# Notebook: a 65-residue minibinder against a pyruvate kinase C-terminal domain-containing protein

The target is a pyruvate kinase C-terminal domain-containing protein; the sequence used here may be only one domain of it. The binder is a 65-residue minibinder, with two interface helices joined by a loop.

Target sequence: MVVEKSIIYFDKPGEVNTDRVLEAAKKRADELGIRDIVVASTRGGTGVKAVEAFKGYNVVVVTHSAGFREPGGQELEGAAAEKIRKGGGKILTTGHPTAGIDRAIRSKFDTVGYSEIVAQTLRLLCQGMKVVVEIAAMAADAGLIPADKDVVAIAGSSRGADTAVVIKPANSMRLFDLVVREIIAKPSAL

Starting design: VDDDDEDAYEGEEAQDYRIARFRANQIMDLVKQMFGDQVSPRDLRIMRRKVIRMIREYLKAKREQ

Predicted starting complex, target first:
């Protein structure tokens, strides 16, 4: 049987799209029998909404690494973290494959490494596309999602969500094995 | 444009272009494998040109420091 599906394209990126993206992601996850969900959330708001929308699923909420803004600092709000955990979600705070050592090298020597070029290339599609690829790899590296089964990944441009994909993850050292199976929603325009 | 434009550049700019083209092709192979048919051939060509330009600008900026 062949199943056709459409992509939702948003006129504008950003937080305004969060509820629609979560709705579309949930519908597609249910259609495909996918129960592993990875969602980016810096301050926790998107994460709280995701654990509520995906009750009973394996929901991994990926934050910025500690020290992303200030040494040792963390942007995730304590109240949001508590709601995420009470909702059964898992919080992942770890290094970013596309921003760690290469960011330090660029800051010190003003030279760009391959991982940052990969990130910038994915951003040509949209910011959320770079993020869904990155958090899928991070969650797989953490052992929080299977690397051999499709998951749904959800991310955005700043706050909230505007991008959702069906993705077969890969560990970051095997990034060429990662496949974006379907784009569920994204901001329009390359 | 790629191979057809090699003679438009001389010296270090020609080497920058060759490096940028080579590295952009490696990155675009990743994009093709990751997204399959979900990124059109037209969009792949646009992305490739932008990646080449990005790397060339980085190489030029570093040389001028």
């Amino acid at each position: 049987m062949v199943v056709e599906k459409s992509i939702i394209y948003f006129d504008k990126p950003g937080e305004v799209n969060t509820d629609r993206v979560l709705e579309a992601a949930k519908k597609r996850a249910d259609e495909l029998g996918i129960r592993d969900i990875v969602v980016a959330s810096t301050r926790g708001g998107t994460g709280v909404k995701a654990v509520e929308a995906f009750k009973g699923y394996n929901v991994v909420v990926v934050t910025h690494s500690a020290g992303f803004r200030e040494p040792g600092g963390q942007e995730l709000e304590g109240a949001a973290a508590e709601k995420i955990r009470k909702g059964g979600g898992k919080i992942l705070t770890t290094g970013h494959p596309t921003a760690g050592i290469d960011r330090a090298i660029r800051s010190k020597f003003d030279t760009v490494g391959y991982s940052e070029i990969v990130a910038q290339t994915l951003r040509l599609l949209c910011q959320g596309m770079k993020v869904v690829v990155e958090i899928a790899a991070m969650a797989a590296d953490a052992g929080l999602i299977p690397a051999d089964k499709d998951v749904v990944a959800i991310a955005g441009s700043s706050r909230g969500a505007d991008t959702a994909v069906v993705i077969k993850p890969a560990n970051s050292m095997r990034l060429f094995d990662l496949v974006v199976r379907e784009i569920i929603a994204k901001p329009s325009a390359l | 444009v790629d191979d057809d434009d090699e003679d438009a550049y001389e010296g270090e700019e020609a080497q920058d272009y060759r490096i940028a083209r080579f590295r952009a092709n490696q990155i675009m192979d990743l994009v093709k494998q990751m997204f399959g048919d979900q990124v059109s051939p037209r969009d792949l060509r646009i992305m490739r040109r932008k990646v080449i330009r990005m790397i060339r600008e980085y190489l030029k900026a570093k040389r001028e420091q």

The site on the target combines a helical surface, running from Arg106 to Val133 with a short break at Asp110–Gly113, and a second segment where Leu175 and Phe176 lead into the strand Val179–Ile183. Much of it is greasy: Ile117, Val118, Leu122, Leu125, Met129, Val133 and Leu175 all offer hydrophobic side chains. Tyr114 and the loop around Asp110 add polar character at one end.

In the starting design, binder helix 1 (Arg23 to Phe35) lies against both segments, the loop (Gln38, Val39) meets the strand and Leu125, and helix 2 (Asp43 to Tyr58) covers the target's helices. Each design below is compared with the reference, meaning the best design so far. No laboratory measurement supports any of this: structures and binding outcomes alike are computed.

## 1. Arg23Asp/Ile46Ser

Arg23Asp/Ile46Ser appears strongly detrimental to binding in the prediction, and the reference stays as it was. In the reference, binder Arg23 on helix 1 rests against target Tyr114, while binder Ile46 on helix 2 touches target Leu190. In the variant, neither new residue is placed reliably at the interface. One substitution reverses a charge and the other swaps a greasy side chain for a small polar one, so the loss cannot be assigned to either alone.

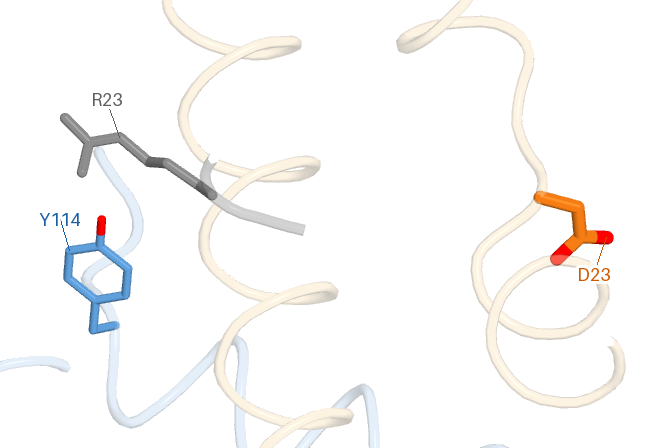
Close-up of Arg23Asp laid onto the earlier design's pose, with the old side chain gray, the new one orange and target Tyr114 blue. Dashes in these pictures mark polar contacts in a single prediction; the text counts only contacts that most of the models share.

## 2. Arg23Ala

Under Arg23Ala, predicted binding to the target is far worse, so the reference is kept. This substitution stands alone: the long, charged arginine that lies along target Tyr114 becomes a single methyl group. The model finds no dependable placement for Ala23. A likely reason is that alanine is too short to cover the tyrosine as arginine does.

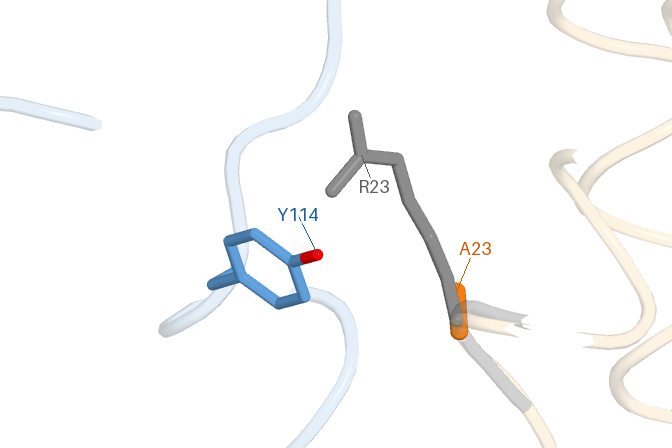
Close-up of Arg23Ala laid onto the earlier design's pose, with target Tyr114.

## 3. Ile27Ser/Asp43Glu

The way I see it, Ile27Ser/Asp43Glu is a heavy predicted loss for binding, and it is not carried forward. Binder Ile27, in the middle of helix 1, sits among target Tyr114, Ile117 and Thr121; binder Asp43, at the start of helix 2, contacts target Leu190. Neither replacement keeps a trustworthy position. Serine is smaller and more polar than isoleucine, which probably suits this greasy patch poorly, but the pairing leaves the share of each substitution open.

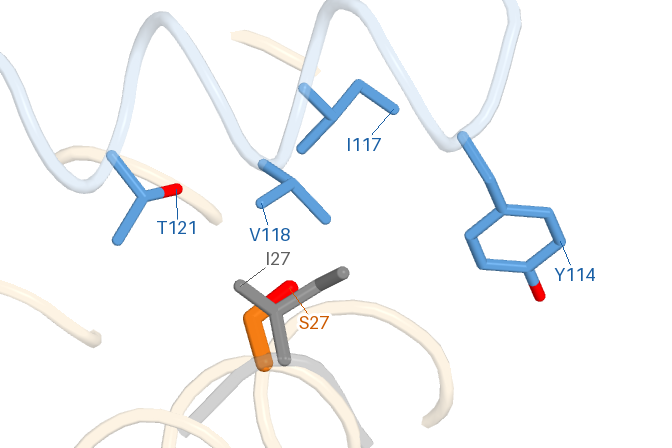
Close-up of Ile27Ser laid onto the earlier design's pose, with target Tyr114, Ile117, Val118 and Thr121.

## 4. Val51Ser

Val51Ser appears severely detrimental to binding in the model, and the reference stands. Binder Val51 faces the target from helix 2 and contacts Thr121. With serine there, the contact can no longer be assigned with confidence. Serine gives up hydrophobic bulk and brings a hydroxyl, a plausible reason for the loss.

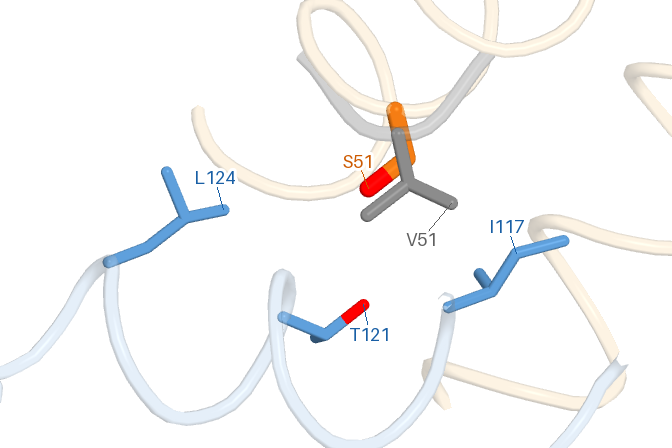
Close-up of Val51Ser laid onto the earlier design's pose, with target Ile117, Thr121 and Leu124.

## 5. Gln26Asn/Met47Pro

Under Gln26Asn/Met47Pro, predicted binding is far worse, and the reference is retained. Binder Gln26 on helix 1 hydrogen-bonds to target Tyr114. Binder Met47 on helix 2 spreads over target Thr121, Leu124 and Leu125. Both sets of contacts lose their reliable placement. Proline generally disrupts helices, so it is a reasonable suspect, yet nothing here separates it from the shortened side chain at position 26.

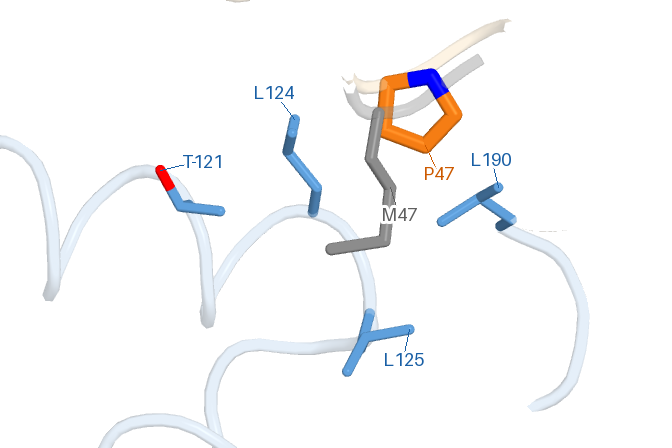
Close-up of Met47Pro laid onto the earlier design's pose, with target Thr121, Leu124, Leu125 and Leu190.

## 6. Val39Pro

The way I see it, Val39Pro is a predicted loss for binding, plain rather than drastic, and the reference does not change. Binder Val39 lies in the loop between the helices and touches target Leu125. Its replacement has no well-defined position against the target. Proline is still hydrophobic, so lost greasiness is an unlikely explanation; its rigid backbone may fit this loop badly.

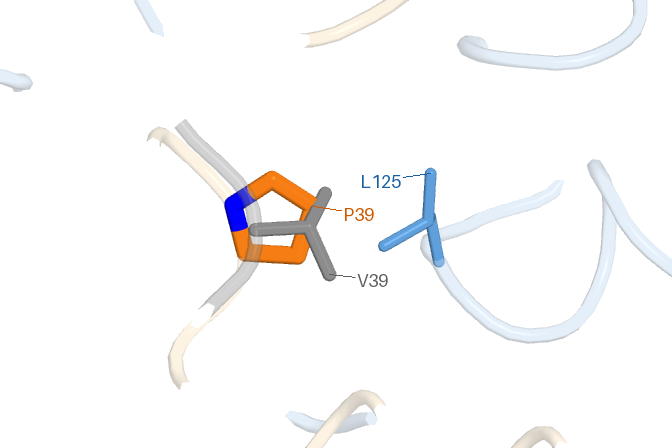
Close-up of Val39Pro, with target Leu125.

## 7. Val51Thr

Val51Thr appears strongly detrimental to binding, again by prediction, and the reference is unchanged. The position is the helix 2 valine that contacts target Thr121. Threonine nearly matches valine in size but carries a hydroxyl in place of a methyl, and the model cannot settle it at the interface. Since Val51Ser also fails, the added polarity is a likely common cause.

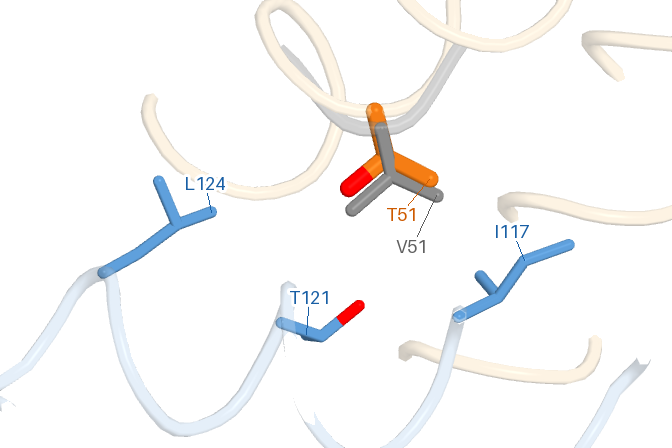
Close-up of Val51Thr laid onto the earlier design's pose, with target Ile117, Thr121 and Leu124.

## 8. Leu30Glu

Under Leu30Glu, binding to the target is predicted to be far worse, and the reference holds. Binder Leu30 on helix 1 bridges the two segments of the site, touching Val118 on one side and Leu175 and Phe176 on the other. Glutamate is given no secure place there. The probable reason is the cost of putting a negative charge among three hydrophobic side chains.

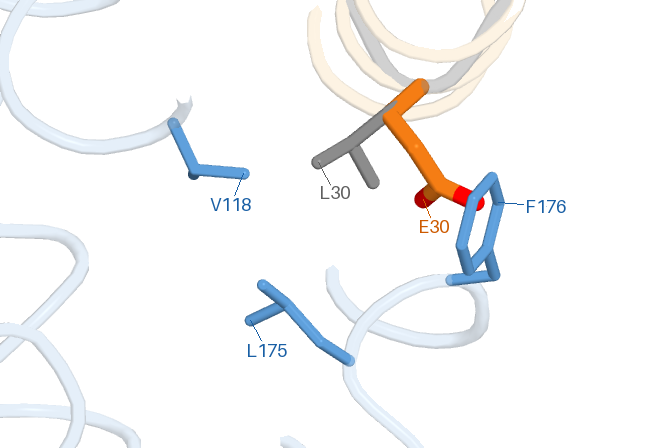
Close-up of Leu30Glu laid onto the earlier design's pose, with target Val118, Leu175 and Phe176.

## 9. Phe35Ile

The way I see it, Phe35Ile is a large predicted loss for binding, and it is dropped. Binder Phe35, near the end of helix 1, fills a space lined by target Leu122, Leu125, Met129 and Val180. Isoleucine is also hydrophobic, but it does not settle there convincingly. It is smaller and lacks the aromatic ring, which suggests that greasiness alone is not enough here.

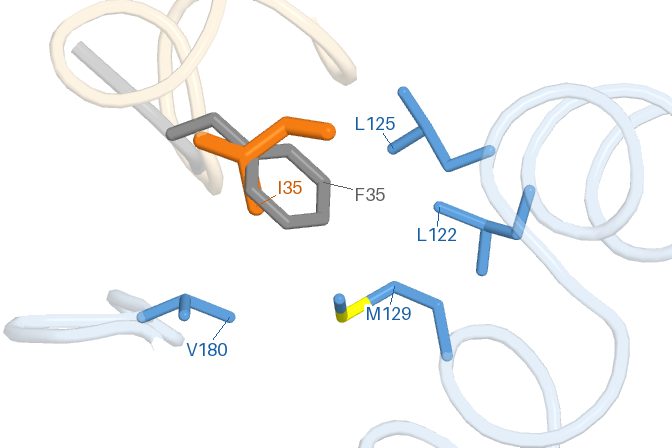
Close-up of Phe35Ile laid onto the earlier design's pose, with target Leu122, Leu125, Met129 and Val180.

## 10. Gln33Asn

Gln33Asn appears beneficial to binding in the prediction, and this design becomes the new reference. Binder Gln33 on helix 1 uses its side chain to hydrogen-bond to the backbone of target Phe176. The shorter asparagine loses that bond and makes only marginal contact with target Phe176, Leu178 and Val179. The listed contacts therefore do not explain the gain; they show only that this hydrogen bond is dispensable in the model.

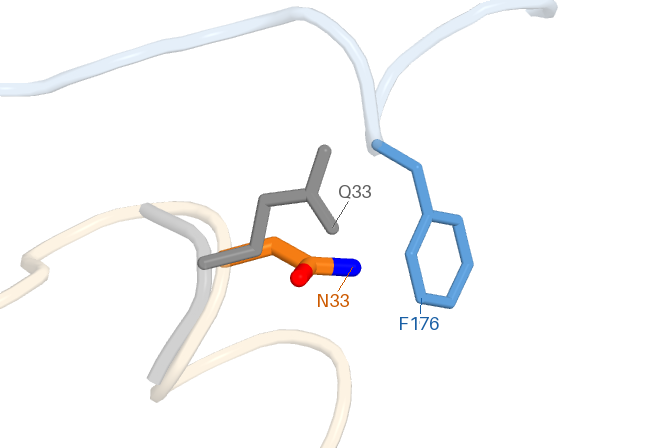
Close-up of Gln33Asn, with target Phe176.

## 11. Gln38Val

Under Gln38Val, predicted binding is better, and the substitution joins Gln33Asn in the reference. In the previous reference, the side chain of binder Gln38, in the loop, hydrogen-bonds to the backbone of target Arg181. Valine gives this up and rests instead against target Val180, Glu182 and Ile183. Elsewhere, binder Arg23 loses a hydrogen bond to the backbone of target Val112, and binder Tyr58 loses its contacts with Asp110 and the backbone of Thr111. The gain comes despite those losses, perhaps because valine suits the hydrophobic side chains of Val180 and Ile183.

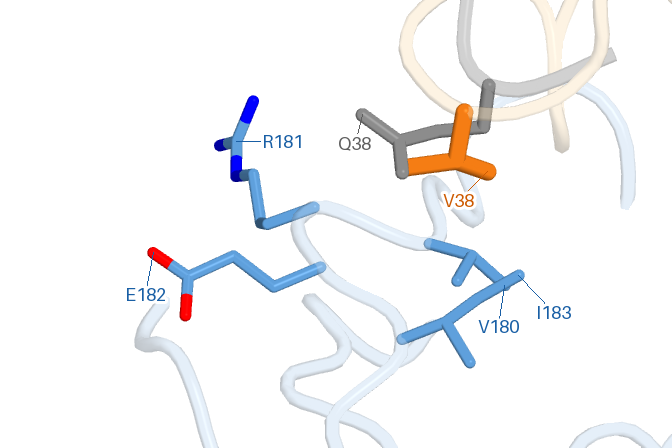
Close-up of Gln38Val, with target Val180, Arg181, Glu182 and Ile183.

## 12. Phe35Trp

The way I see it, Phe35Trp is a severe predicted loss for binding, and the reference remains. Binder Phe35 now also touches target Val133, besides Leu122, Leu125, Met129 and Val180. Tryptophan keeps the aromatic character but is larger, and the model does not place it with any certainty. Excess size is the likely problem.

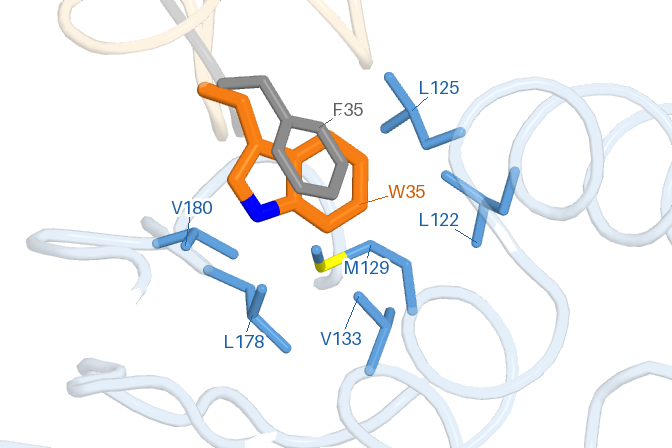
Close-up of Phe35Trp laid onto the earlier design's pose, with target Leu122, Leu125, Met129, Val133, Leu178 and Val180.

## 13. Phe35Tyr/Lys62Glu

Phe35Tyr/Lys62Glu appears strongly detrimental to binding by prediction, and it is not kept. Tyrosine adds a hydroxyl to the ring that sits in the greasy pocket. Binder Lys62, late in helix 2, hydrogen-bonds to the backbone of target Phe109 and to target Thr111; glutamate reverses its charge. Neither new residue has a credible position at the interface, and the two effects cannot be separated.

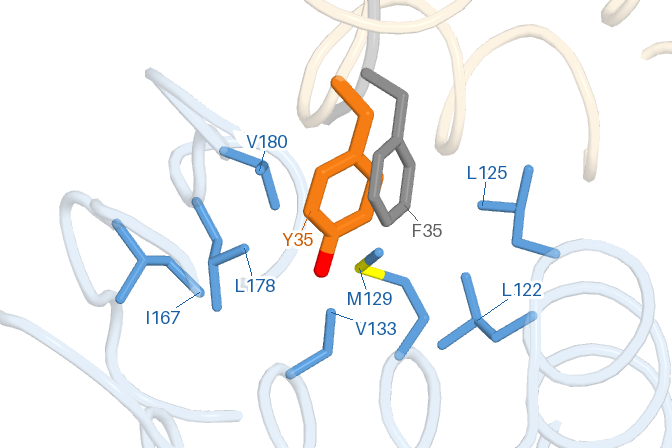
Close-up of Phe35Tyr laid onto the earlier design's pose, with target Leu122, Leu125, Met129, Val133, Ile167, Leu178 and Val180.

## 14. Phe35Ala

Under Phe35Ala, predicted binding is far worse, and the reference stays in place. Alanine removes the whole ring from the space between target Leu122, Leu125, Met129, Val133 and Val180, and no firm contact is modelled in its stead. The likely cause is unfilled hydrophobic space.

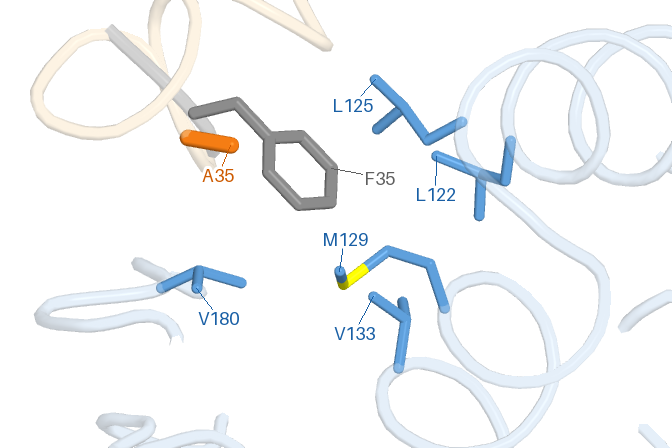
Close-up of Phe35Ala laid onto the earlier design's pose, with target Leu122, Leu125, Met129, Val133 and Val180.

## 15. Ile27Val/Tyr58His

The way I see it, Ile27Val/Tyr58His is a predicted gain for binding, and both substitutions enter the reference. Binder Val27 keeps the contacts of isoleucine with target Tyr114, Ile117 and Thr121, and adds Val118. Binder Tyr58, on helix 2, touches only target Val112; His58 keeps that contact, meets Asp110 and hydrogen-bonds to its backbone. Binder Arg23 also regains its hydrogen bond to the backbone of Val112 and reaches Ile117. These added contacts may account for the gain, but the pair gives no way to divide the credit.

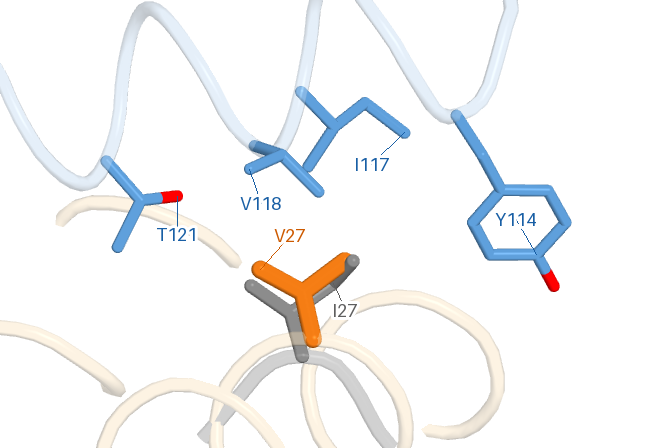
Close-up of Ile27Val, with target Tyr114, Ile117, Val118 and Thr121.

## 16. Arg23Glu/Met34Gln

Arg23Glu/Met34Gln appears severely detrimental to binding in the model, and the reference is left alone. Binder Arg23 contacts target Tyr114 and Ile117 and hydrogen-bonds to the backbone of Val112. Binder Met34 lies against target Val133, Leu175 and Leu178, while its backbone pairs with that of Val180. The variant offers no reliable placement for either residue. Reversed charge at one position and added polarity at the other both look unfavorable, but their shares remain unknown.

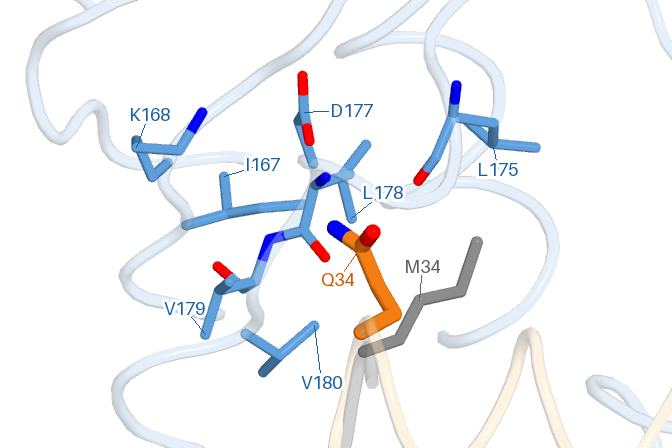
Close-up of Met34Gln laid onto the earlier design's pose, with target Ile167, Lys168, Leu175, Asp177, Leu178, Val179 and Val180.

## The final design

The best design is the reference set by Ile27Val/Tyr58His, which also carries Gln33Asn and Gln38Val. Its predicted binding is far better than that of the starting design, and its interface is modelled with confidence.

Final design: VDDDDEDAYEGEEAQDYRIARFRANQVMDLVKNMFGDVVSPRDLRIMRRKVIRMIREHLKAKREQ

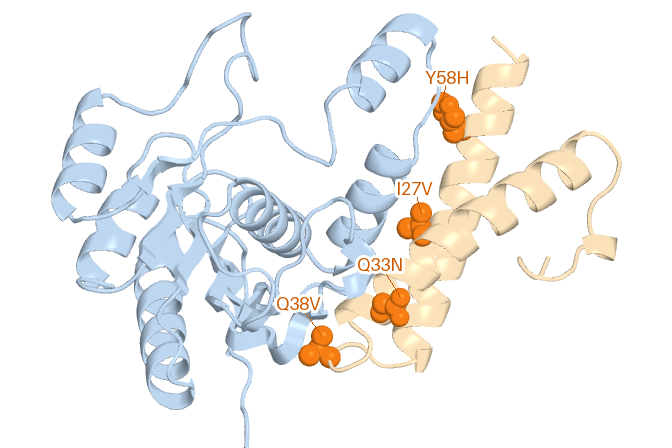
The whole final complex, with the target pale blue, the binder pale orange and the side chains that differ from the start shown as orange spheres.

## What this target wants from a binder

The predictions favor a hydrophobic core on helix 1. Position 35 wants phenylalanine: isoleucine and alanine fail alone, as does the larger tryptophan, and tyrosine fails alongside a second substitution. Position 30 wants a greasy side chain such as leucine, not a negative charge. Position 27 accepts valine in a winning pair, while serine appears in a losing one. Methionine at 34 fits its hydrophobic surroundings, though glutamine there was tried only together with a change at 23.

At the Tyr114 end, the predictions favor keeping arginine at 23. Alanine fails there on its own, and both acidic replacements occur in losing pairs. On helix 2, valine at 51 is preferred to serine or threonine, so even a small hydroxyl is best avoided. Histidine at 58 is promising near Asp110, with its separate contribution untested.

The loop favors valine at 38, against the strand, and valine rather than proline at 39. Asparagine is favored over glutamine at 33, for reasons the contacts leave unclear. Overall, the predictions favor well-fitted hydrophobic side chains over the target's greasy surface, arginine beside Tyr114, and no polar or charged intrusions into the core.